# Mutating a helical minibinder against a DksA/TraR zinc finger protein

The starting design was an 80-residue helical minibinder, lying with its third and fourth helices against a mostly helical surface of a DksA/TraR C4-type zinc finger domain-containing protein from the Patescibacteria group.

Target sequence: MTKDELKKLDDDLAQEEKVIRNQLSSIAKENPLVKGDFDVVVEDLGKSQEDAAQEAGDLDRDQALVDALERRLKEITSTRQKIKSGKYGKCDNCASEISVARLKAMPVASLCISCAQKPR

Starting binder: SYREAVRQLERGRNDPRAAEQAVPIYETPDDFREAVEMAIIIAILVIRNAGSSEESREELAPQFRIHLSRVVDFLRLAAQ

Structure prediction before any mutation:
């Protein structure tokens, strides 16, 4: 990939990173257990078993969203570091170059297609 | 619709000819699943922000289009 293509990719990744970090910050602020707002107090008082189950379900969904965003954030930051260090496009497992076609389809790809097809 | 998009994704996954044709450039099944997951996650974020911040919606829309276009491109190749 050209130097200009790598710069555009890094700029695009920087924008996605910003969006993900903003969303992670927003989700953490809306966690009722952290804030200790009135929902937590109601759940503790008289309907704690049913309210705790509903709150646990809501936290489960929010936690899954946070986990996915954190995973994507790690992919983005790892890719940006590789661009800065000149290592972008090498497979993390076998060090082979990842095809340009694969990198255009999946800019954050860390494995060549052969290694990506391996089970665990 | 969403249900139609899911059916198209499952058809692409189950088509052995699409898998054979896609091997050089199109992804493992896990890579495809991750692309779908990211598109869904961004869609969920768009919905969560629909009634609140216009600035958040303006940031999310380009991200949704990027991730959705990856899924659409993958589906188009699988349908060939």
């Amino acid at each position: 990939m050209t130097k200009d293509e790598l710069k555009k990719l890094d700029d695009d990744l920087a924008q996605e990173e910003k969006v993900i970090r903003n969303q992670l910050s927003s989700i953490a602020k809306e966690n009722p257990l952290v804030k200790g707002d009135f929902d937590v107090v109601v759940e503790d008082l008289g309907k704690s078993q049913e309210d705790a189950a509903q709150e646990a379900g809501d936290l489960d969904r929010d936690q899954a969203l946070v986990d996915a965003l954190e995973r994507r954030l790690k992919e983005i930051t790892s890719t940006r570091q590789k661009i800065k260090s000149g290592k972008y496009g090498k497979c993390d497992n076998c060090a082979s170059e990842i095809s340009v076609a694969r990198l255009k389809a999946m800019p954050v790809a860390s494995l060549c297609i052969s290694c990506a097809q391996k089970p665990r | 619709s969403y249900r139609e998009a899911v059916r198209q994704l499952e058809r692409g996954r189950n088509d052995p000819r699409a898998a054979e044709q896609a091997v050089p450039i199109y992804e493992t099944p896990d890579d495809f699943r991750e692309a779908v997951e990211m598109a869904i996650i961004i869609a969920i974020l768009v919905i969560r922000n629909a009634g609140s911040s216009e600035e958040s919606r303006e940031e999310l829309a380009p991200q949704f289009r990027i991730h959705l276009s990856r899924v659409v491109d993958f589906l188009r190749l699988a349908a060939q």

Binder Ile41 and Leu45, on helix 3, covered a hydrophobic patch around target Leu65 and Leu69, with salt bridges toward both ends of that helix. Helix 4 ran past target Glu16, Val19 and Gln23, while the loop before helix 3 reached target Ala116 and Gln117. All structures and binding changes here are a computer model's predictions, not laboratory observations.

Every mutation was in the binder. Each variant was made from the running best, initially the starting design, and compared with it.

## Arg70Trp

Arg70Trp scored far below the starting design. On helix 4, the arginine had hydrogen-bonded to the backbone of target Ala105 and rested against Pro107, despite sitting near the positive target Arg72. Tryptophan removed that repulsion, but its rigid bulk may have fitted poorly. The variant could not be placed reliably, so its contacts were unknown.

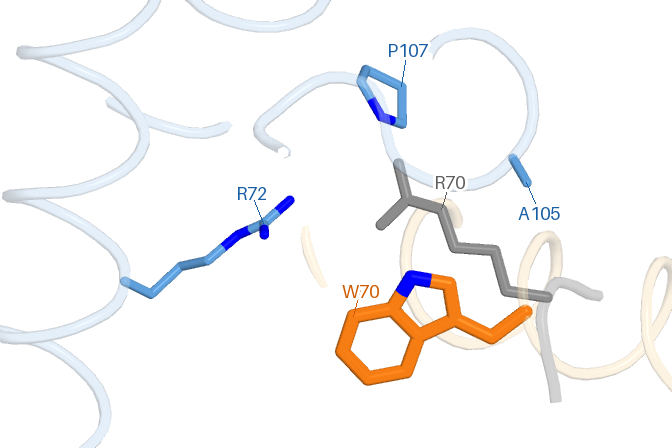
Arg70Trp laid onto the earlier design's pose, with the old side chain gray, the new one orange, and target Arg72, Ala105 and Pro107 blue. Throughout, dashed lines are the polar contacts of just the one model drawn; the text goes by what most predictions agree on, which may be fewer bonds.

## Ala18Val and Glu59Gln

Predicted binding was much weaker with Ala18Val and Glu59Gln together. Binder Ala18, on helix 2, had made no lasting target contact, whereas Glu59 on helix 4 had a salt bridge to target Lys18, a hydrogen bond to Asn22 and packing against Val19. Losing the charge was a plausible cause, but no dependable complex emerged and neither mutation was tried alone.

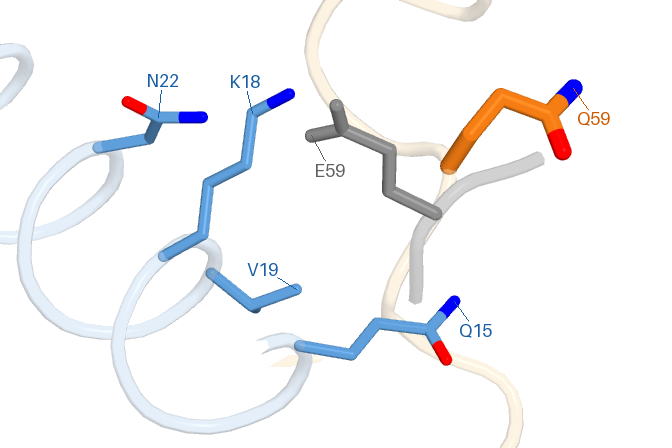
Glu59Gln beside target Gln15, Lys18, Val19 and Asn22.

## Met38Gln

Met38Gln underperformed badly in silico. The helix 3 methionine had lain against target Arg72, whose long side chain offers nonpolar surface as well as charge. Glutamine has similar reach but is costlier to bury, which may explain the drop, although the model settled on no clear arrangement.

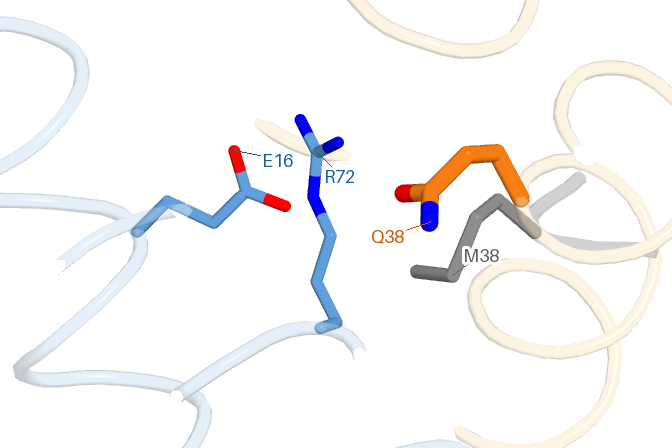
Met38Gln with target Glu16 and Arg72.

## Asn49Phe

Asn49Phe was expected to hurt binding severely. Late in helix 3, the asparagine had hydrogen-bonded to target Gln23. A phenyl ring cannot make that bond and needs more room. Either could have mattered, since there was no trustworthy structure to distinguish them.

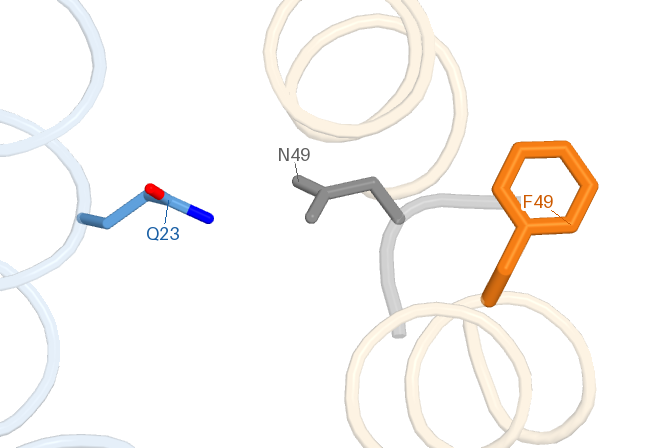
Asn49Phe next to target Gln23.

## Asp31His and Glu34Arg

The helix 3 pair Asp31His and Glu34Arg scored below the running best. Binder Asp31 had formed a salt bridge with target Arg102 and touched Met106, while binder Glu34 sat near the like-charged target Glu75. Losing the bridge may have outweighed any relief of that repulsion, but the variant's placement was uncertain and the two effects were not separated.

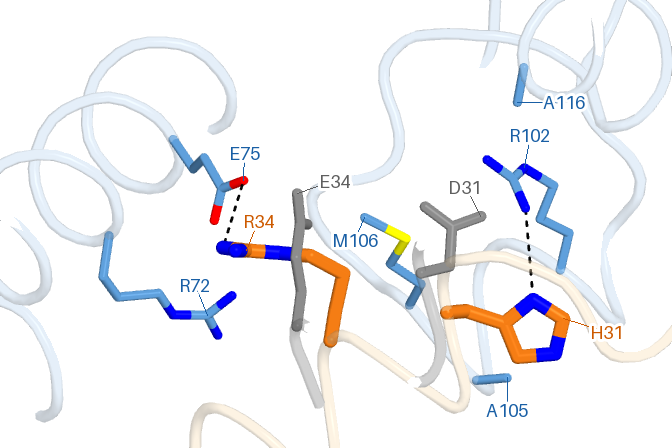
Asp31His and Glu34Arg among target Arg72, Glu75, Arg102, Ala105, Met106 and Ala116.

## Arg48Ile and Arg70Gln

Combining Arg48Ile with Arg70Gln made predicted binding far weaker. Binder Arg48, on helix 3, had paired with target Asp62 and leaned on Leu65, and isoleucine cannot supply that charge. Glutamine at binder position 70 might also have fallen short of the target Ala105 backbone. With no reliable complex, neither mutation could be singled out.

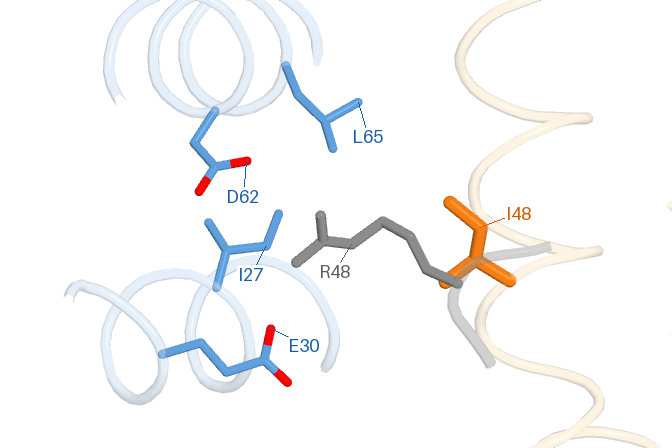
Arg48Ile laid onto the earlier design's pose, near target Ile27, Glu30, Asp62 and Leu65.

## Glu59Leu

Glu59Leu underperformed the starting design in silico. Leucine only grazed target Gln15, Lys18, Val19 and Asn22, giving up the glutamate's salt bridge and hydrogen bond. Elsewhere, binder Glu27 gained a bridge to target Arg102, and binder Thr28 left target Ala116 and Gln117. The result suggested that position 59 was better served by a carboxylate than by a hydrophobic group.

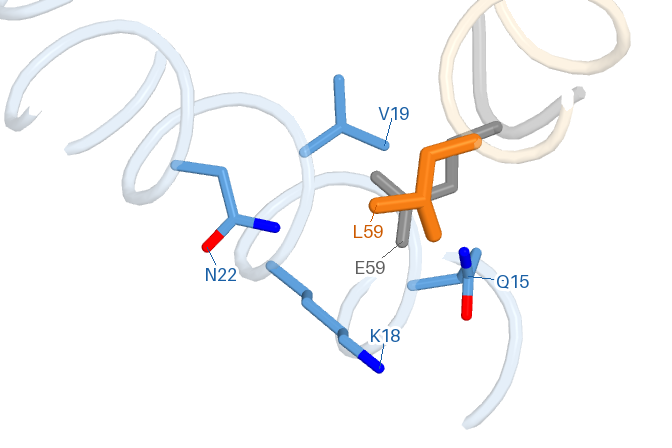
Glu59Leu facing target Gln15, Lys18, Val19 and Asn22.

## Ile25Trp

Ile25Trp scored about level with the running best and was not kept. The helix 2 isoleucine had touched target Ala101, whereas tryptophan found no consistent partner. That contact apparently contributed little.

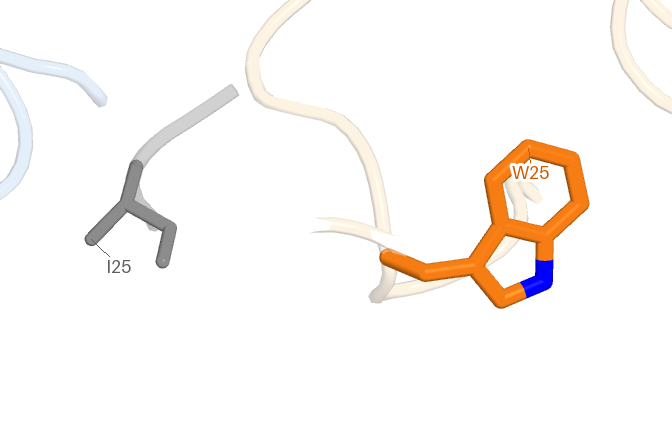
Ile25Trp with the old binder laid onto the new pose and no target residue close enough to draw.

## Ile25Arg

Predicted binding was essentially unchanged by Ile25Arg, so the starting design remained the running best. Arginine merely brushed target Ile113 in place of the Ala101 contact. Binder Arg48 picked up target Ile27, and binder Thr28 lost target Gln117. Tolerance of both an aromatic and a charged side chain suggested that position 25 was peripheral.

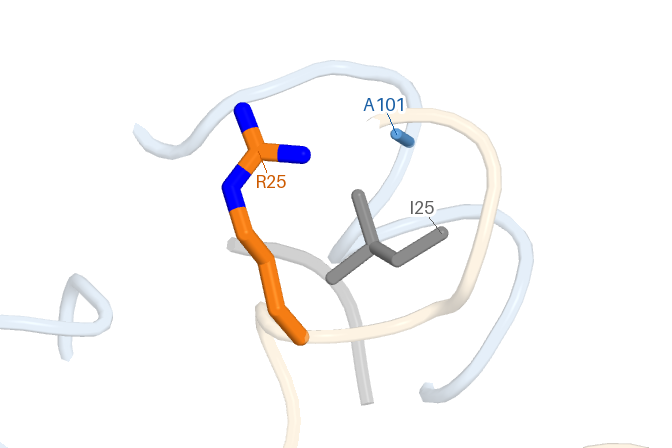
Ile25Arg with target Ala101.

## Ile42Tyr

Ile42Tyr scored far above the starting design and became the running best. In the middle of helix 3, isoleucine had made no persistent contact with the target. Tyrosine both packed against target Glu16 and hydrogen-bonded to it. The longer side chain probably spanned a gap, bringing a hydroxyl donor to an acidic residue that binder His67 already engaged.

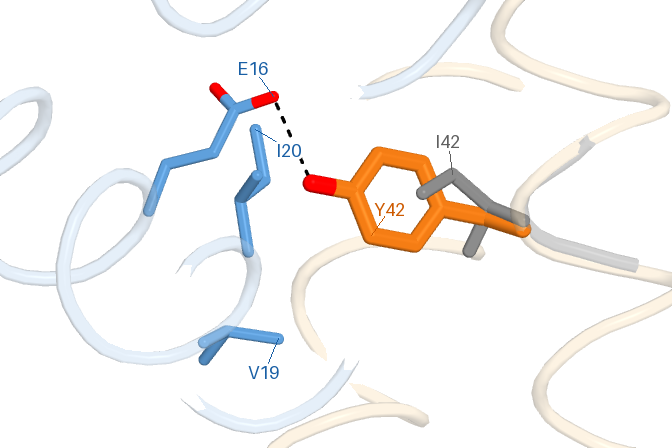
Ile42Tyr near target Glu16, Val19 and Ile20.

## Leu45Tyr and Gln63His

Added to the Tyr42 design, Leu45Tyr and Gln63His were expected to hurt greatly. Binder Tyr45 kept the leucine's contacts with target Gln23, Leu65 and Leu69 and added Ile27. Binder His63, on helix 4, kept target Glu16 and Val19 and added Gln15.

However, binder Asn49 lost its hydrogen bond to target Gln23, and binder Glu59 lost target Lys18 and Val19. The rings may have pushed neighbouring side chains off their partners, though which mutation was responsible remained open.

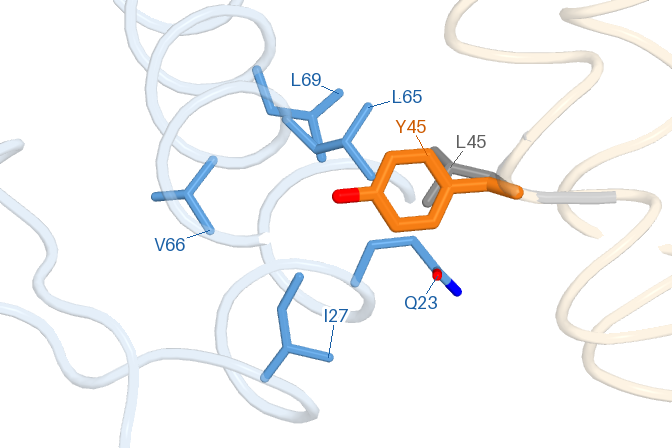
Leu45Tyr among target Gln23, Ile27, Leu65, Val66 and Leu69.

## Glu27Ile

Glu27Ile outperformed the running best in silico and was carried forward with Ile42Tyr. In the loop before helix 3, the glutamate had bridged to target Arg102 and touched Ile113. Isoleucine lay against target Met106 instead, and binder Arg70 lost target Pro107. Since binder Asp31 also paired with target Arg102, the glutamate's charge may have been dispensable.

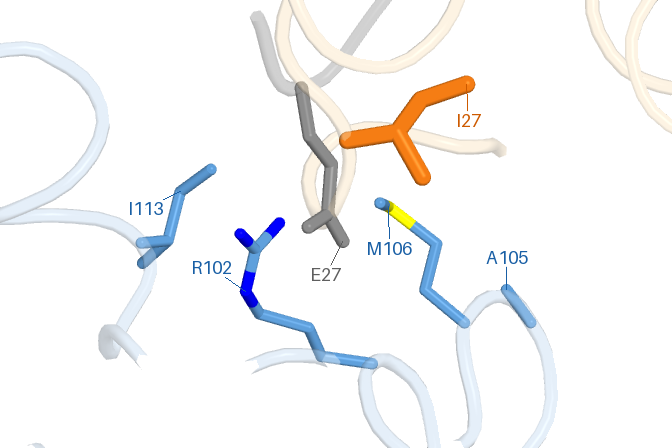
Glu27Ile with target Arg102, Ala105, Met106 and Ile113.

## Phe74Ala

Phe74Ala made little difference to predicted binding and was not retained. The helix 4 phenylalanine had rested on target Ala105, which alanine no longer reached, while binder Arg70 regained target Pro107. Either the ring contributed little or the two changes offset each other.

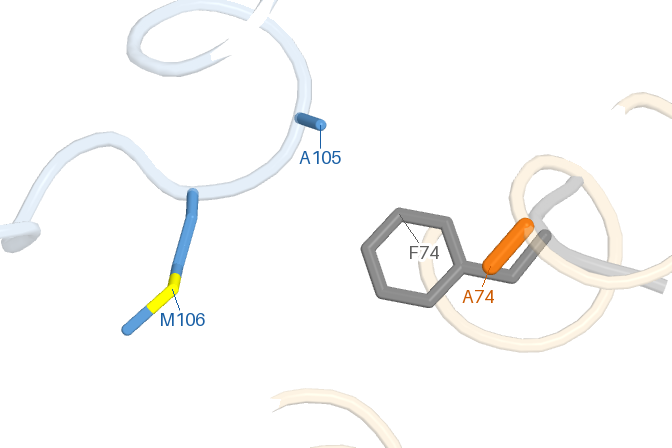
Phe74Ala beside target Ala105 and Met106.

## Gln63Asp

With Gln63Asp, predicted binding was weaker. Glutamine had packed against target Glu16 and Val19, but the shorter aspartate lost Val19 and put a negative charge beside Glu16, making repulsion a likely cause. Binder Glu59 also lost target Val19 and Asn22, and binder Ile27 left target Met106, although binder Arg48 gained the target's own Ile27.

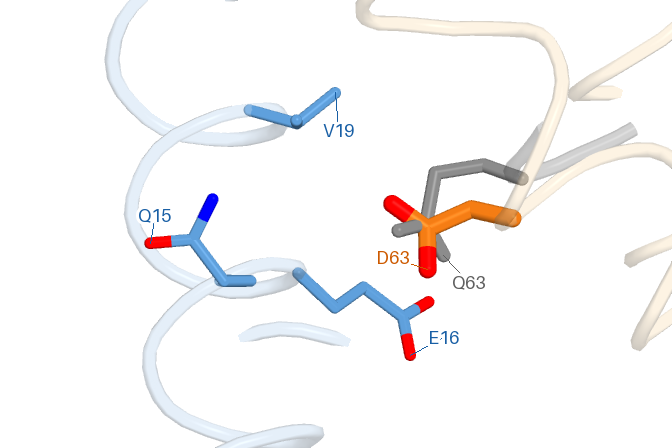
Gln63Asp facing target Gln15, Glu16 and Val19.

## Glu59Trp and Arg70Phe

The variant carrying Glu59Trp and Arg70Phe scored below the running best. Tryptophan lay against target Gln15 and Val19 but gave up the polar links to Lys18 and Asn22. Phenylalanine touched target Pro107 and removed the like-charge pairing with Arg72. The decline fitted the earlier losses on replacing binder Glu59, though position 70 could also have contributed.

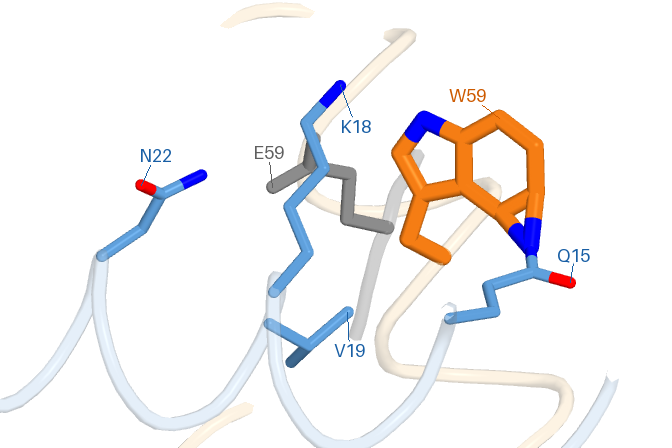
Glu59Trp near target Gln15, Lys18, Val19 and Asn22.

## Ser56Gln

Ser56Gln was expected neither to help nor to hurt, and the running best stood. Neither side chain at this helix 4 position held a contact with the target, consistent with a site outside the main interface.

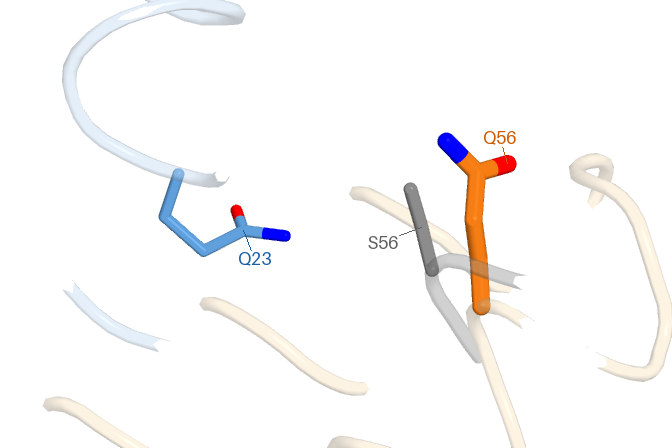
Ser56Gln with target Gln23.

## Ile44Val

Ile44Val roughly matched the running best in silico and was left out. Shortening this helix 3 side chain removed its contact with target Leu65, and binder Glu59 lost its hydrogen bond to target Asn22. Neither interaction appeared essential.

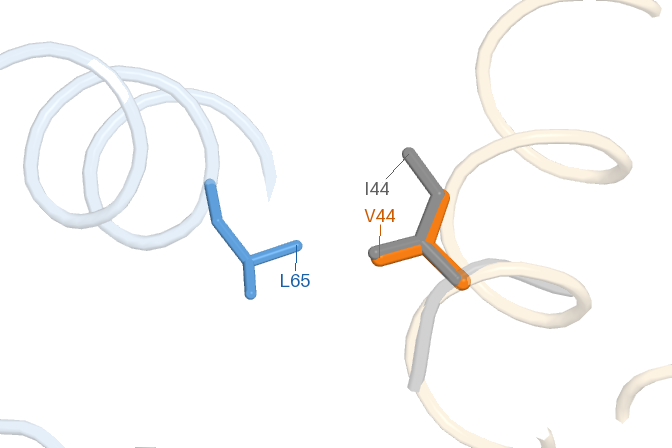
Ile44Val next to target Leu65.

## Ile27Gly and Ser56Thr

Predicted binding was stronger with Ile27Gly and Ser56Thr, and both were kept. Binder Gly27 traded the isoleucine's packing against target Met106 for a backbone hydrogen bond to Gln117, while binder Thr56 only skimmed target Gln23.

Nearby, binder Tyr26 shifted its packing from target Ala101 and Arg102 to Met106, and binder Ile25 regained target Ala101. Binder Arg70 returned to target Pro107, and binder Glu59 lost its bond to target Asn22. Glycine's backbone freedom may have let the loop settle differently, but no variant isolated its effect from the threonine's.

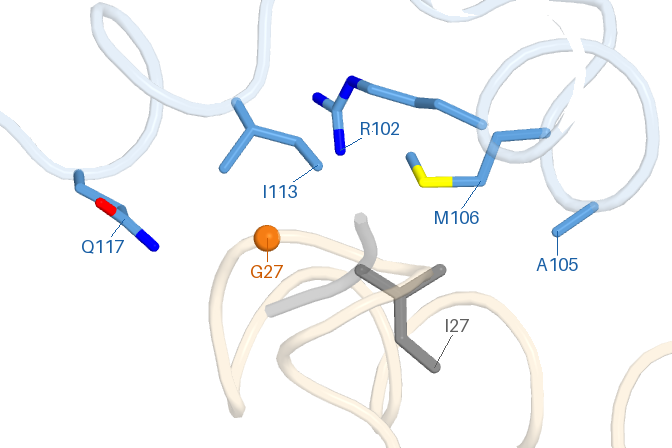
Ile27Gly among target Arg102, Ala105, Met106, Ile113 and Gln117.

## The final design

The best design overall carried Glu27Gly, Ile42Tyr and Ser56Thr relative to the start. It scored far above the starting design, and its interface was predicted with confidence.

Final binder: SYREAVRQLERGRNDPRAAEQAVPIYGTPDDFREAVEMAIIYAILVIRNAGSSEETREELAPQFRIHLSRVVDFLRLAAQ

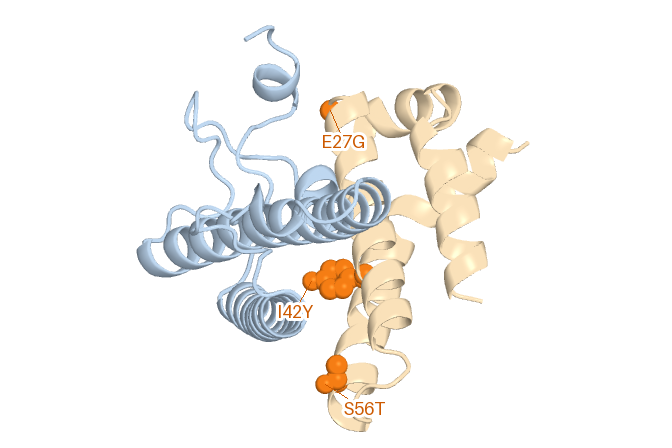
The whole final complex, with the target pale blue, the binder pale orange and the side chains that differ from the start as orange spheres.

## What this target wants from a binder

The predictions favored a nonpolar face on helix 3 with well-matched polar groups around it. Binder Met38, Ile41 and Leu45 covered target Arg72, Leu65, Ala68 and Leu69. The clearest single gain came from tyrosine at binder position 42, which could reach target Glu16 and hydrogen-bond to it alongside binder His67.

Around that centre, single mutations supported a small amide at binder position 49 for target Gln23 and a glutamate at position 59 for target Lys18. Salt bridges from binder Asp31 to target Arg102, and from binder Arg48 to target Glu30 and Asp62, also looked worth keeping, though those positions were changed only in double mutants. Every variant that replaced binder Arg70 scored lower, despite its like-charged neighbour. At loop position 27, the model preferred isoleucine to glutamate, and glycine better still when accompanied by Thr56.

The predictions argued against glutamine at binder position 38, large rings at 49 or 70, loss of the acid at 59, aspartate at 63 beside target Glu16, and Tyr45 combined with His63. Binder positions 25, 44, 56 and 74 tolerated the substitutions tried and looked like the safest places to vary.